Designing a nanobody against a Bacillus fibronectin type III domain

Target, a Bacillus fibronectin type III domain-containing protein (possibly one domain of it): MVHPAHLLPSAPQNLAYTATVDSVTVTWDPVDGATSYNVYRGVDKVFSETVTTPTYTATGLSADTQLTINVTAVNAAGESPMSEIVTRTAAS

Starting nanobody: QVQLVESGGGLVQAGGSLRLSCAASGSLDNFLMAGWYRQAPGKQRELVAAIFSSGSIFYADSVKGRFTLSRDNAKNTVYLQMNSLKPEDTAVYYCNVILTGPYWGQGTQVTVSS

The site combines strand residues of the target (A16 to A19, T25, T27 and T55) with loop residues (N14, T20, W28 to P30 and T52 to P54). It is rich in threonine, and D29 is its one charged residue. Numbering runs sequentially along each chain rather than following an antibody scheme, and residues belong to the binder unless marked as the target's.

Nothing here is measured in a lab: every structure and outcome is computed. Each candidate is built on and compared with the template, the best design so far.

1. The change S56D, in CDR2, is predicted to make the nanobody bind more weakly. The serine hydrogen-bonds to target D29, whereas aspartate puts one negative charge beside another. Repulsion is the likely cost, and the template keeps S56.

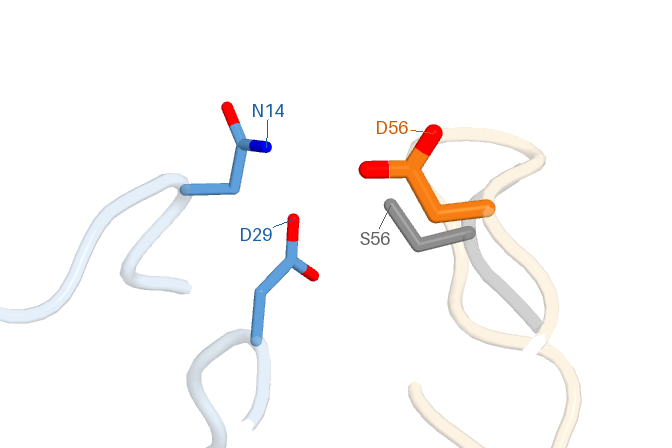
S56D beside target N14 and D29, with the old side chain gray, the new one orange and the target's residues blue. The close-ups each come from a single predicted structure, whose polar contacts are dashed; the text follows the consensus of the predictions, so the two can differ.

2. With P102T, in CDR3, predicted binding stays about the same. Proline rests against target T25, while threonine only grazes it. That packing appears to contribute little here, and with nothing gained the template stands.

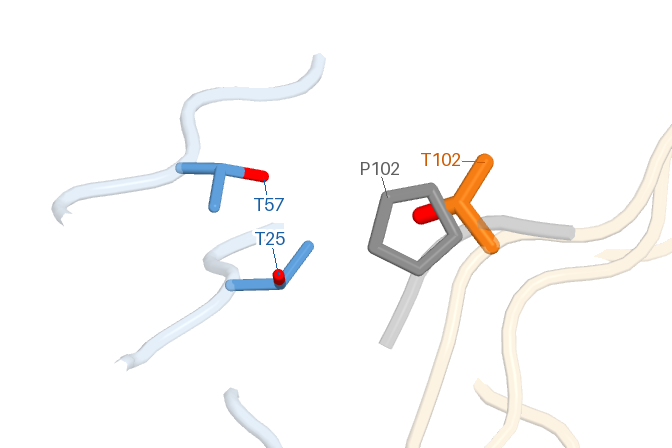
P102T with target T25 and T57.

3. For L32F, in CDR1, the predicted effect is strongly negative. Leucine sits against target A16, Y17, T18 and T27. Phenylalanine keeps these and adds target T25, but the pose shifts: Y37, L47 and F52 lose their contacts with target T53, P54 and P30, respectively, and others form. The ring probably needs more room than this spot offers, so L32 stays.

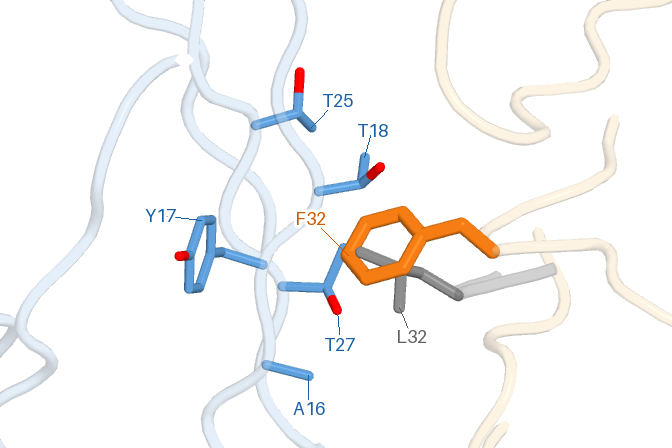
L32F among target A16, Y17, T18, T25 and T27.

4. A candidate carrying L99G, in CDR3, is predicted to bind more weakly and is set aside. Both residues hydrogen-bond to target T18 through the backbone, so the contacts do not explain the loss. Leucine may help hold the loop in shape, which flexible glycine would do less well.

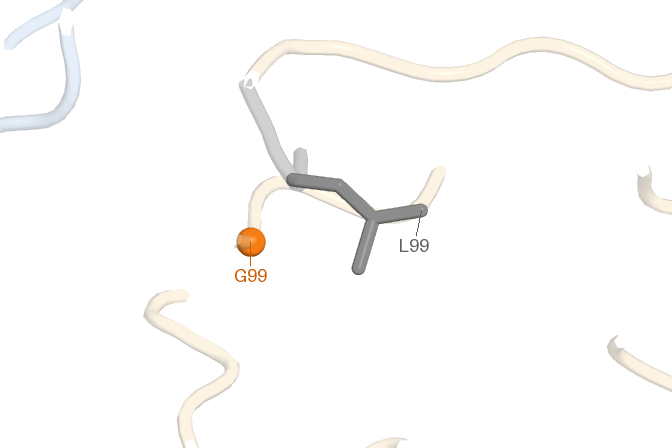
L99G, with no target residue close enough to draw.

5. S54E, in CDR2, has a large negative predicted effect and is dropped. Serine lies against target N14 and hydrogen-bonds to target D29. With glutamate, no reliable pose emerges, so its contacts cannot be read. A longer, acidic side chain plausibly fits poorly beside that aspartate.

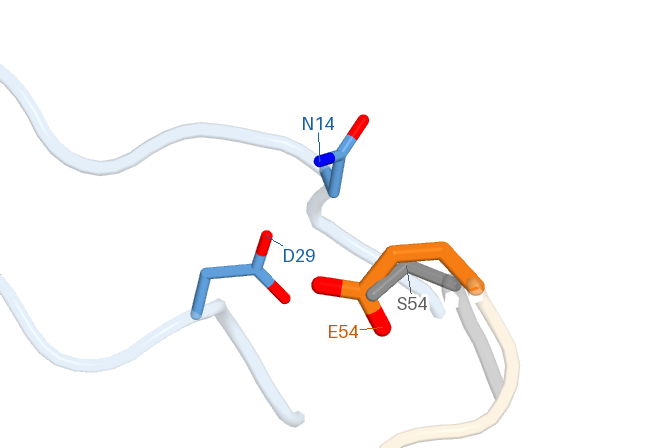
S54E laid onto the template's pose, near target N14 and D29.

6. Making T100Y in CDR3 weakens predicted binding. Threonine and tyrosine both only brush target T18, A19 and T20. The ring finds no new packing, though the contacts do not show why it does worse. The template keeps T100.

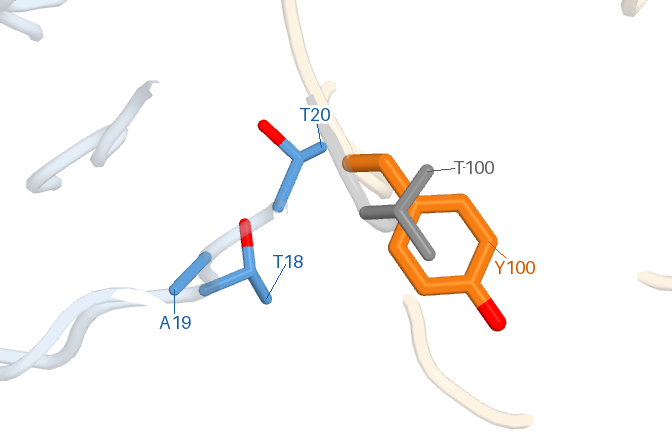
T100Y near target T18, A19 and T20.

7. Together, S54F, L99Q and P102D have a negative predicted effect, and none is kept. F54 still meets target N14 but cannot make serine's hydrogen bond to target D29. Q99 retains the backbone bond to target T18, and D102 exchanges proline's packing on target T25 for glancing contact with target T25 and T57. The lost hydrogen bond is a suspect, but this candidate cannot isolate a cause.

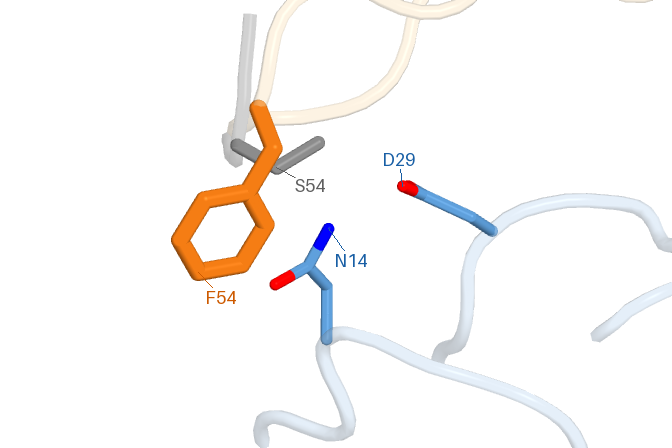
S54F beside target N14 and D29.

8. With G101Y, in CDR3, the nanobody is predicted to bind more tightly. Glycine, having no side chain, hardly meets target T18 and T25, whereas tyrosine packs against target T20. A ring suits threonine's methyl-bearing surface, which probably explains the gain. This candidate becomes the template.

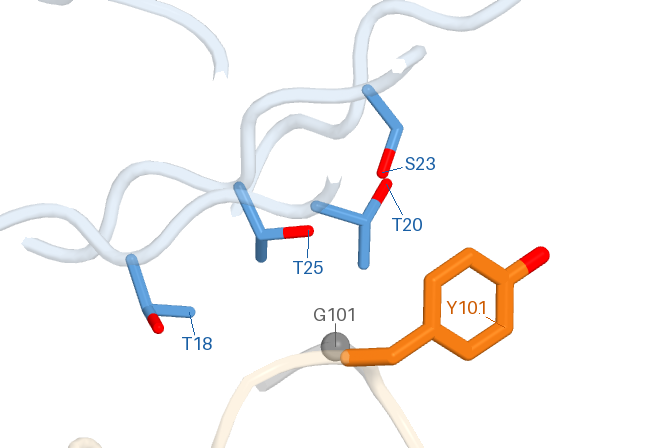
G101Y with target T18, T20, S23 and T25.

9. For L32I, the predicted effect is negative. Isoleucine holds target A16 and T27 but gives up leucine's contacts with target Y17 and T18. Elsewhere, M33 reaches target T27, F52 reaches target W28 and L47 moves from target P54 to T53, while Y37 loses target T53 and S54 loses target N14. Branching nearer the backbone seems to fit less well in this setting, and the template keeps L32.

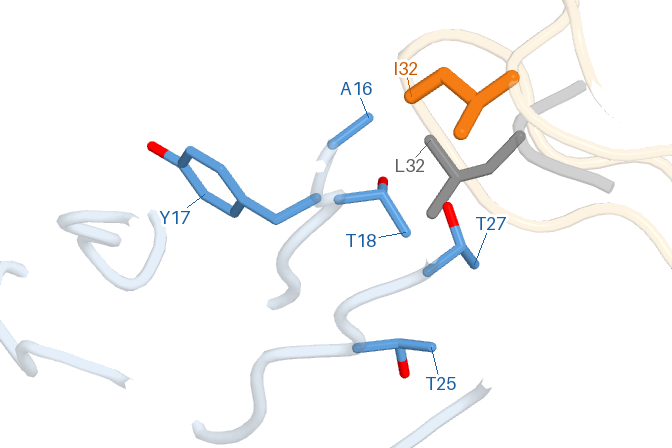
L32I among target A16, Y17, T18, T25 and T27.

10. Combining L32F, F58E and Y101W gives a candidate predicted to bind far more weakly. It adopts a different pose: F32 lies on target K45, and W101 leaves target T20 for target L8, S80 and P81. In CDR2, E58 has no stable partner, where phenylalanine packed on target P30. L32F is already damaging alone, but the three changes cannot be separated here, and all are discarded.

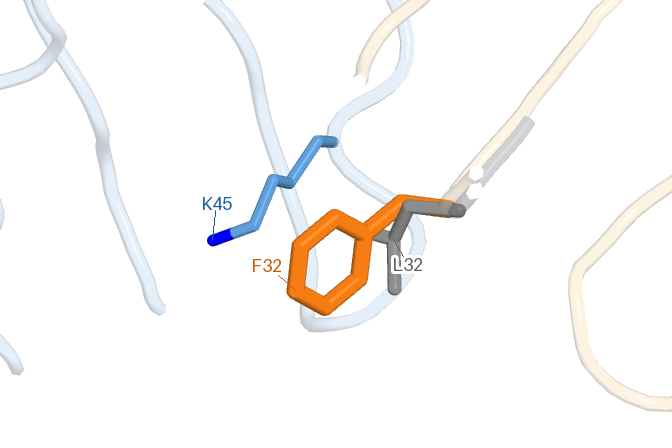
L32F near target K45, with the template laid onto the new pose.

11. F58Y leaves predicted binding essentially unchanged. Either ring packs against target P30, as aromatic rings often do with proline. The added hydroxyl seems neither to help nor to hinder, so the template stays as it is.

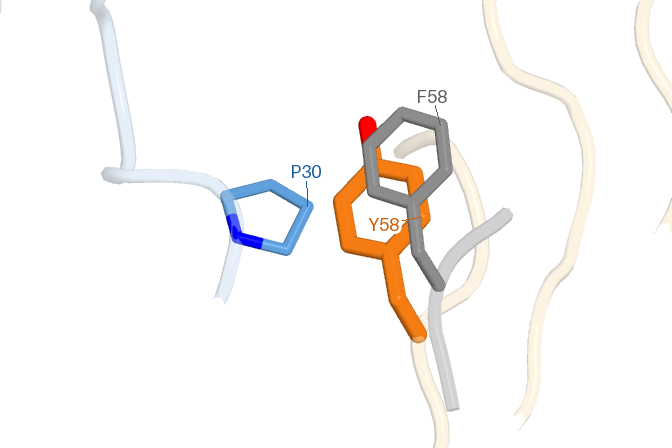
F58Y beside target P30.

12. The predicted effect of S56E is sharply negative. Glutamate replaces serine's hydrogen bond to target D29 with direct packing between like charges. Both acids tried at this position do worse, which points to repulsion, and S56 remains.

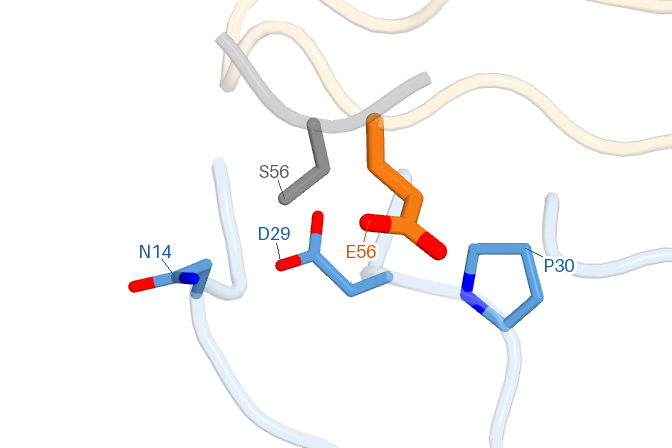
S56E with target N14, D29 and P30.

13. F52V, in CDR2, makes little difference to predicted binding and is not adopted. Phenylalanine covers target P30 and P54, while valine merely skims target D29. S54 also loses target N14, and S56 loses its bond to target D29. However, M33 gains target T27 and P54, and Y37 gains target P54, so neighbors may be compensating.

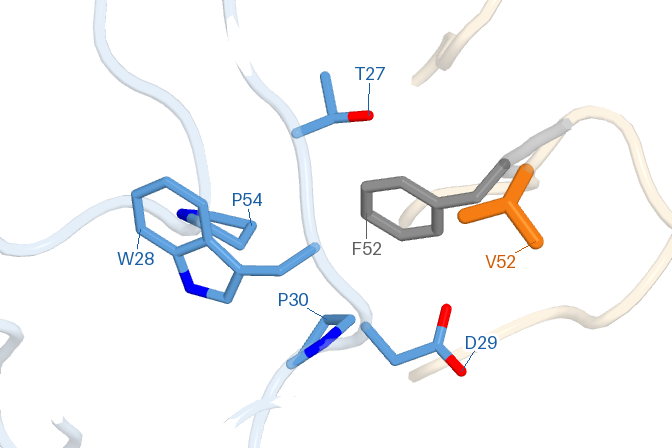
F52V with target T27, W28, D29, P30 and P54.

14. With I98V, in CDR3, the candidate is predicted to bind more weakly. Isoleucine spans target T25 and T55; valine keeps T25 but trades T55 for T27, and F52 picks up target W28. Being one carbon smaller, valine may fill the space over these threonines less fully. The template keeps I98.

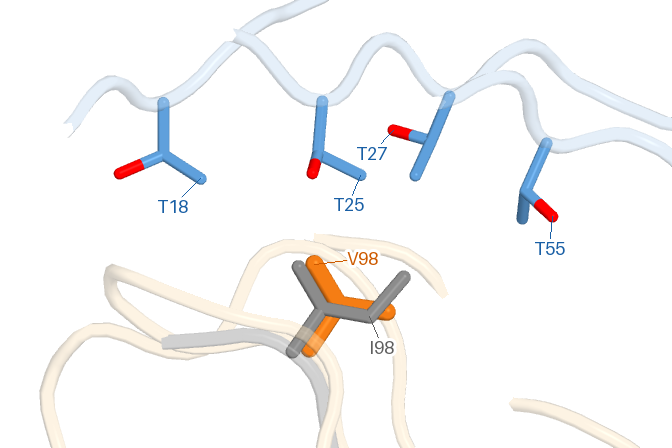
I98V with target T18, T25, T27 and T55.

15. For F58W, I98L and T100S together, the predicted effect is positive. Tryptophan's broader ring keeps target P30 and adds target T53 and P54. L98 holds target T25 and swaps target T55 for T18, while S100 makes a backbone hydrogen bond to target T18, which threonine only brushed. Around them, M33 gains target T27 and T55, L47 moves from target P54 to T53, L32 loses target T27, and Y37 loses target T53. Wider packing and the added bond could both help, but no single change can be credited. All three enter the template.

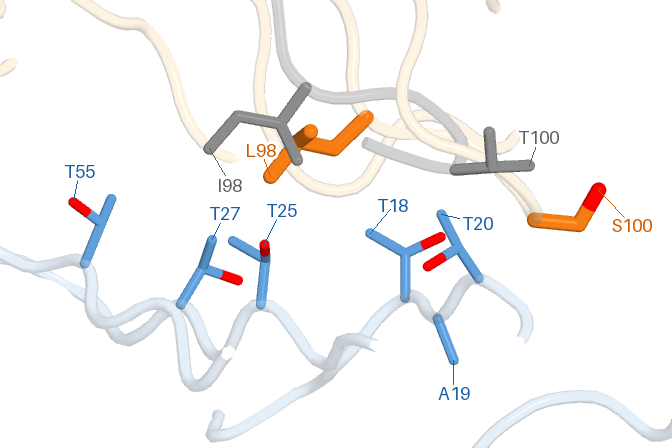
I98L and T100S with target T18, A19, T20, T25, T27 and T55.

16. On this template, L32I is predicted to make the nanobody bind more tightly, and it is kept. Leucine and isoleucine both pack on target A16 and Y17. The gains lie elsewhere: F52 meets target W28, and S100 forms a backbone-to-backbone hydrogen bond with target A19. Unlike in candidate 9, isoleucine gives up none of leucine's contacts, so the effect of its shape apparently depends on the surrounding residues.

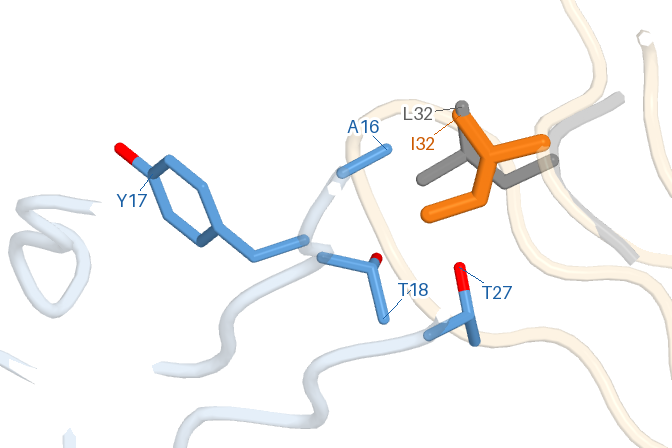
L32I with target A16, Y17, T18 and T27.

Candidate 16 is the best design overall. It carries L32I, F58W, I98L, T100S and G101Y, has a confidently modelled interface, and is predicted to bind far more tightly than the starting nanobody.

Final sequence: QVQLVESGGGLVQAGGSLRLSCAASGSLDNFIMAGWYRQAPGKQRELVAAIFSSGSIWYADSVKGRFTLSRDNAKNTVYLQMNSLKPEDTAVYYCNVLLSYPYWGQGTQVTVSS

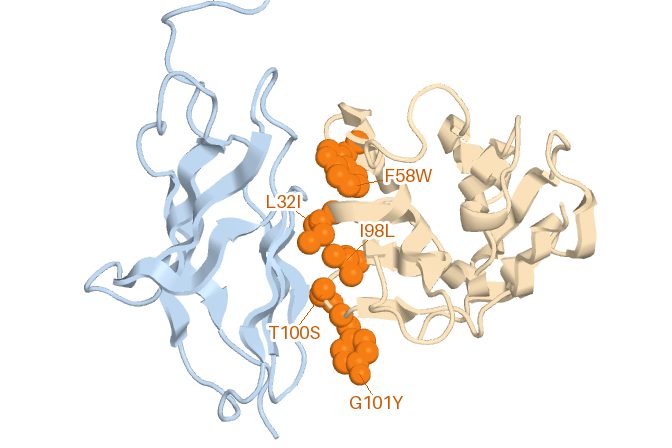
The whole final complex, with the target pale blue, the binder pale orange and the side chains that differ from the start as orange spheres.

Against this target, the predictions favor a CDR3 lying along target T18 to T20. L99, S100 and Y101 make backbone hydrogen bonds to target T18, and S100 makes another to target A19. Side-chain packing completes the fit, with L98 on target T18, Y101 on target T20 and P102 on both. The preferred side chains are an aliphatic one larger than valine at 98, leucine at 99, a small one at 100 and an aromatic ring at 101.

Over the target's strands, the predictions favor a medium-sized aliphatic residue at 32, against target A16 and Y17, with the choice of leucine or isoleucine depending on its neighbors. M33 covers target T27 and T55. Target P30, T53 and P54 suit an aromatic residue at 58, supported by L47 and F52, although valine at 52 is tolerated on an earlier template. Near target D29, small, neutral serines are favored at 54 and 56, with S54 supplying the hydrogen bond in the final model.

The predictions argue most strongly against acidic side chains at 54 and 56 and phenylalanine at 32, and also against valine at 98, glycine at 99 and tyrosine at 100.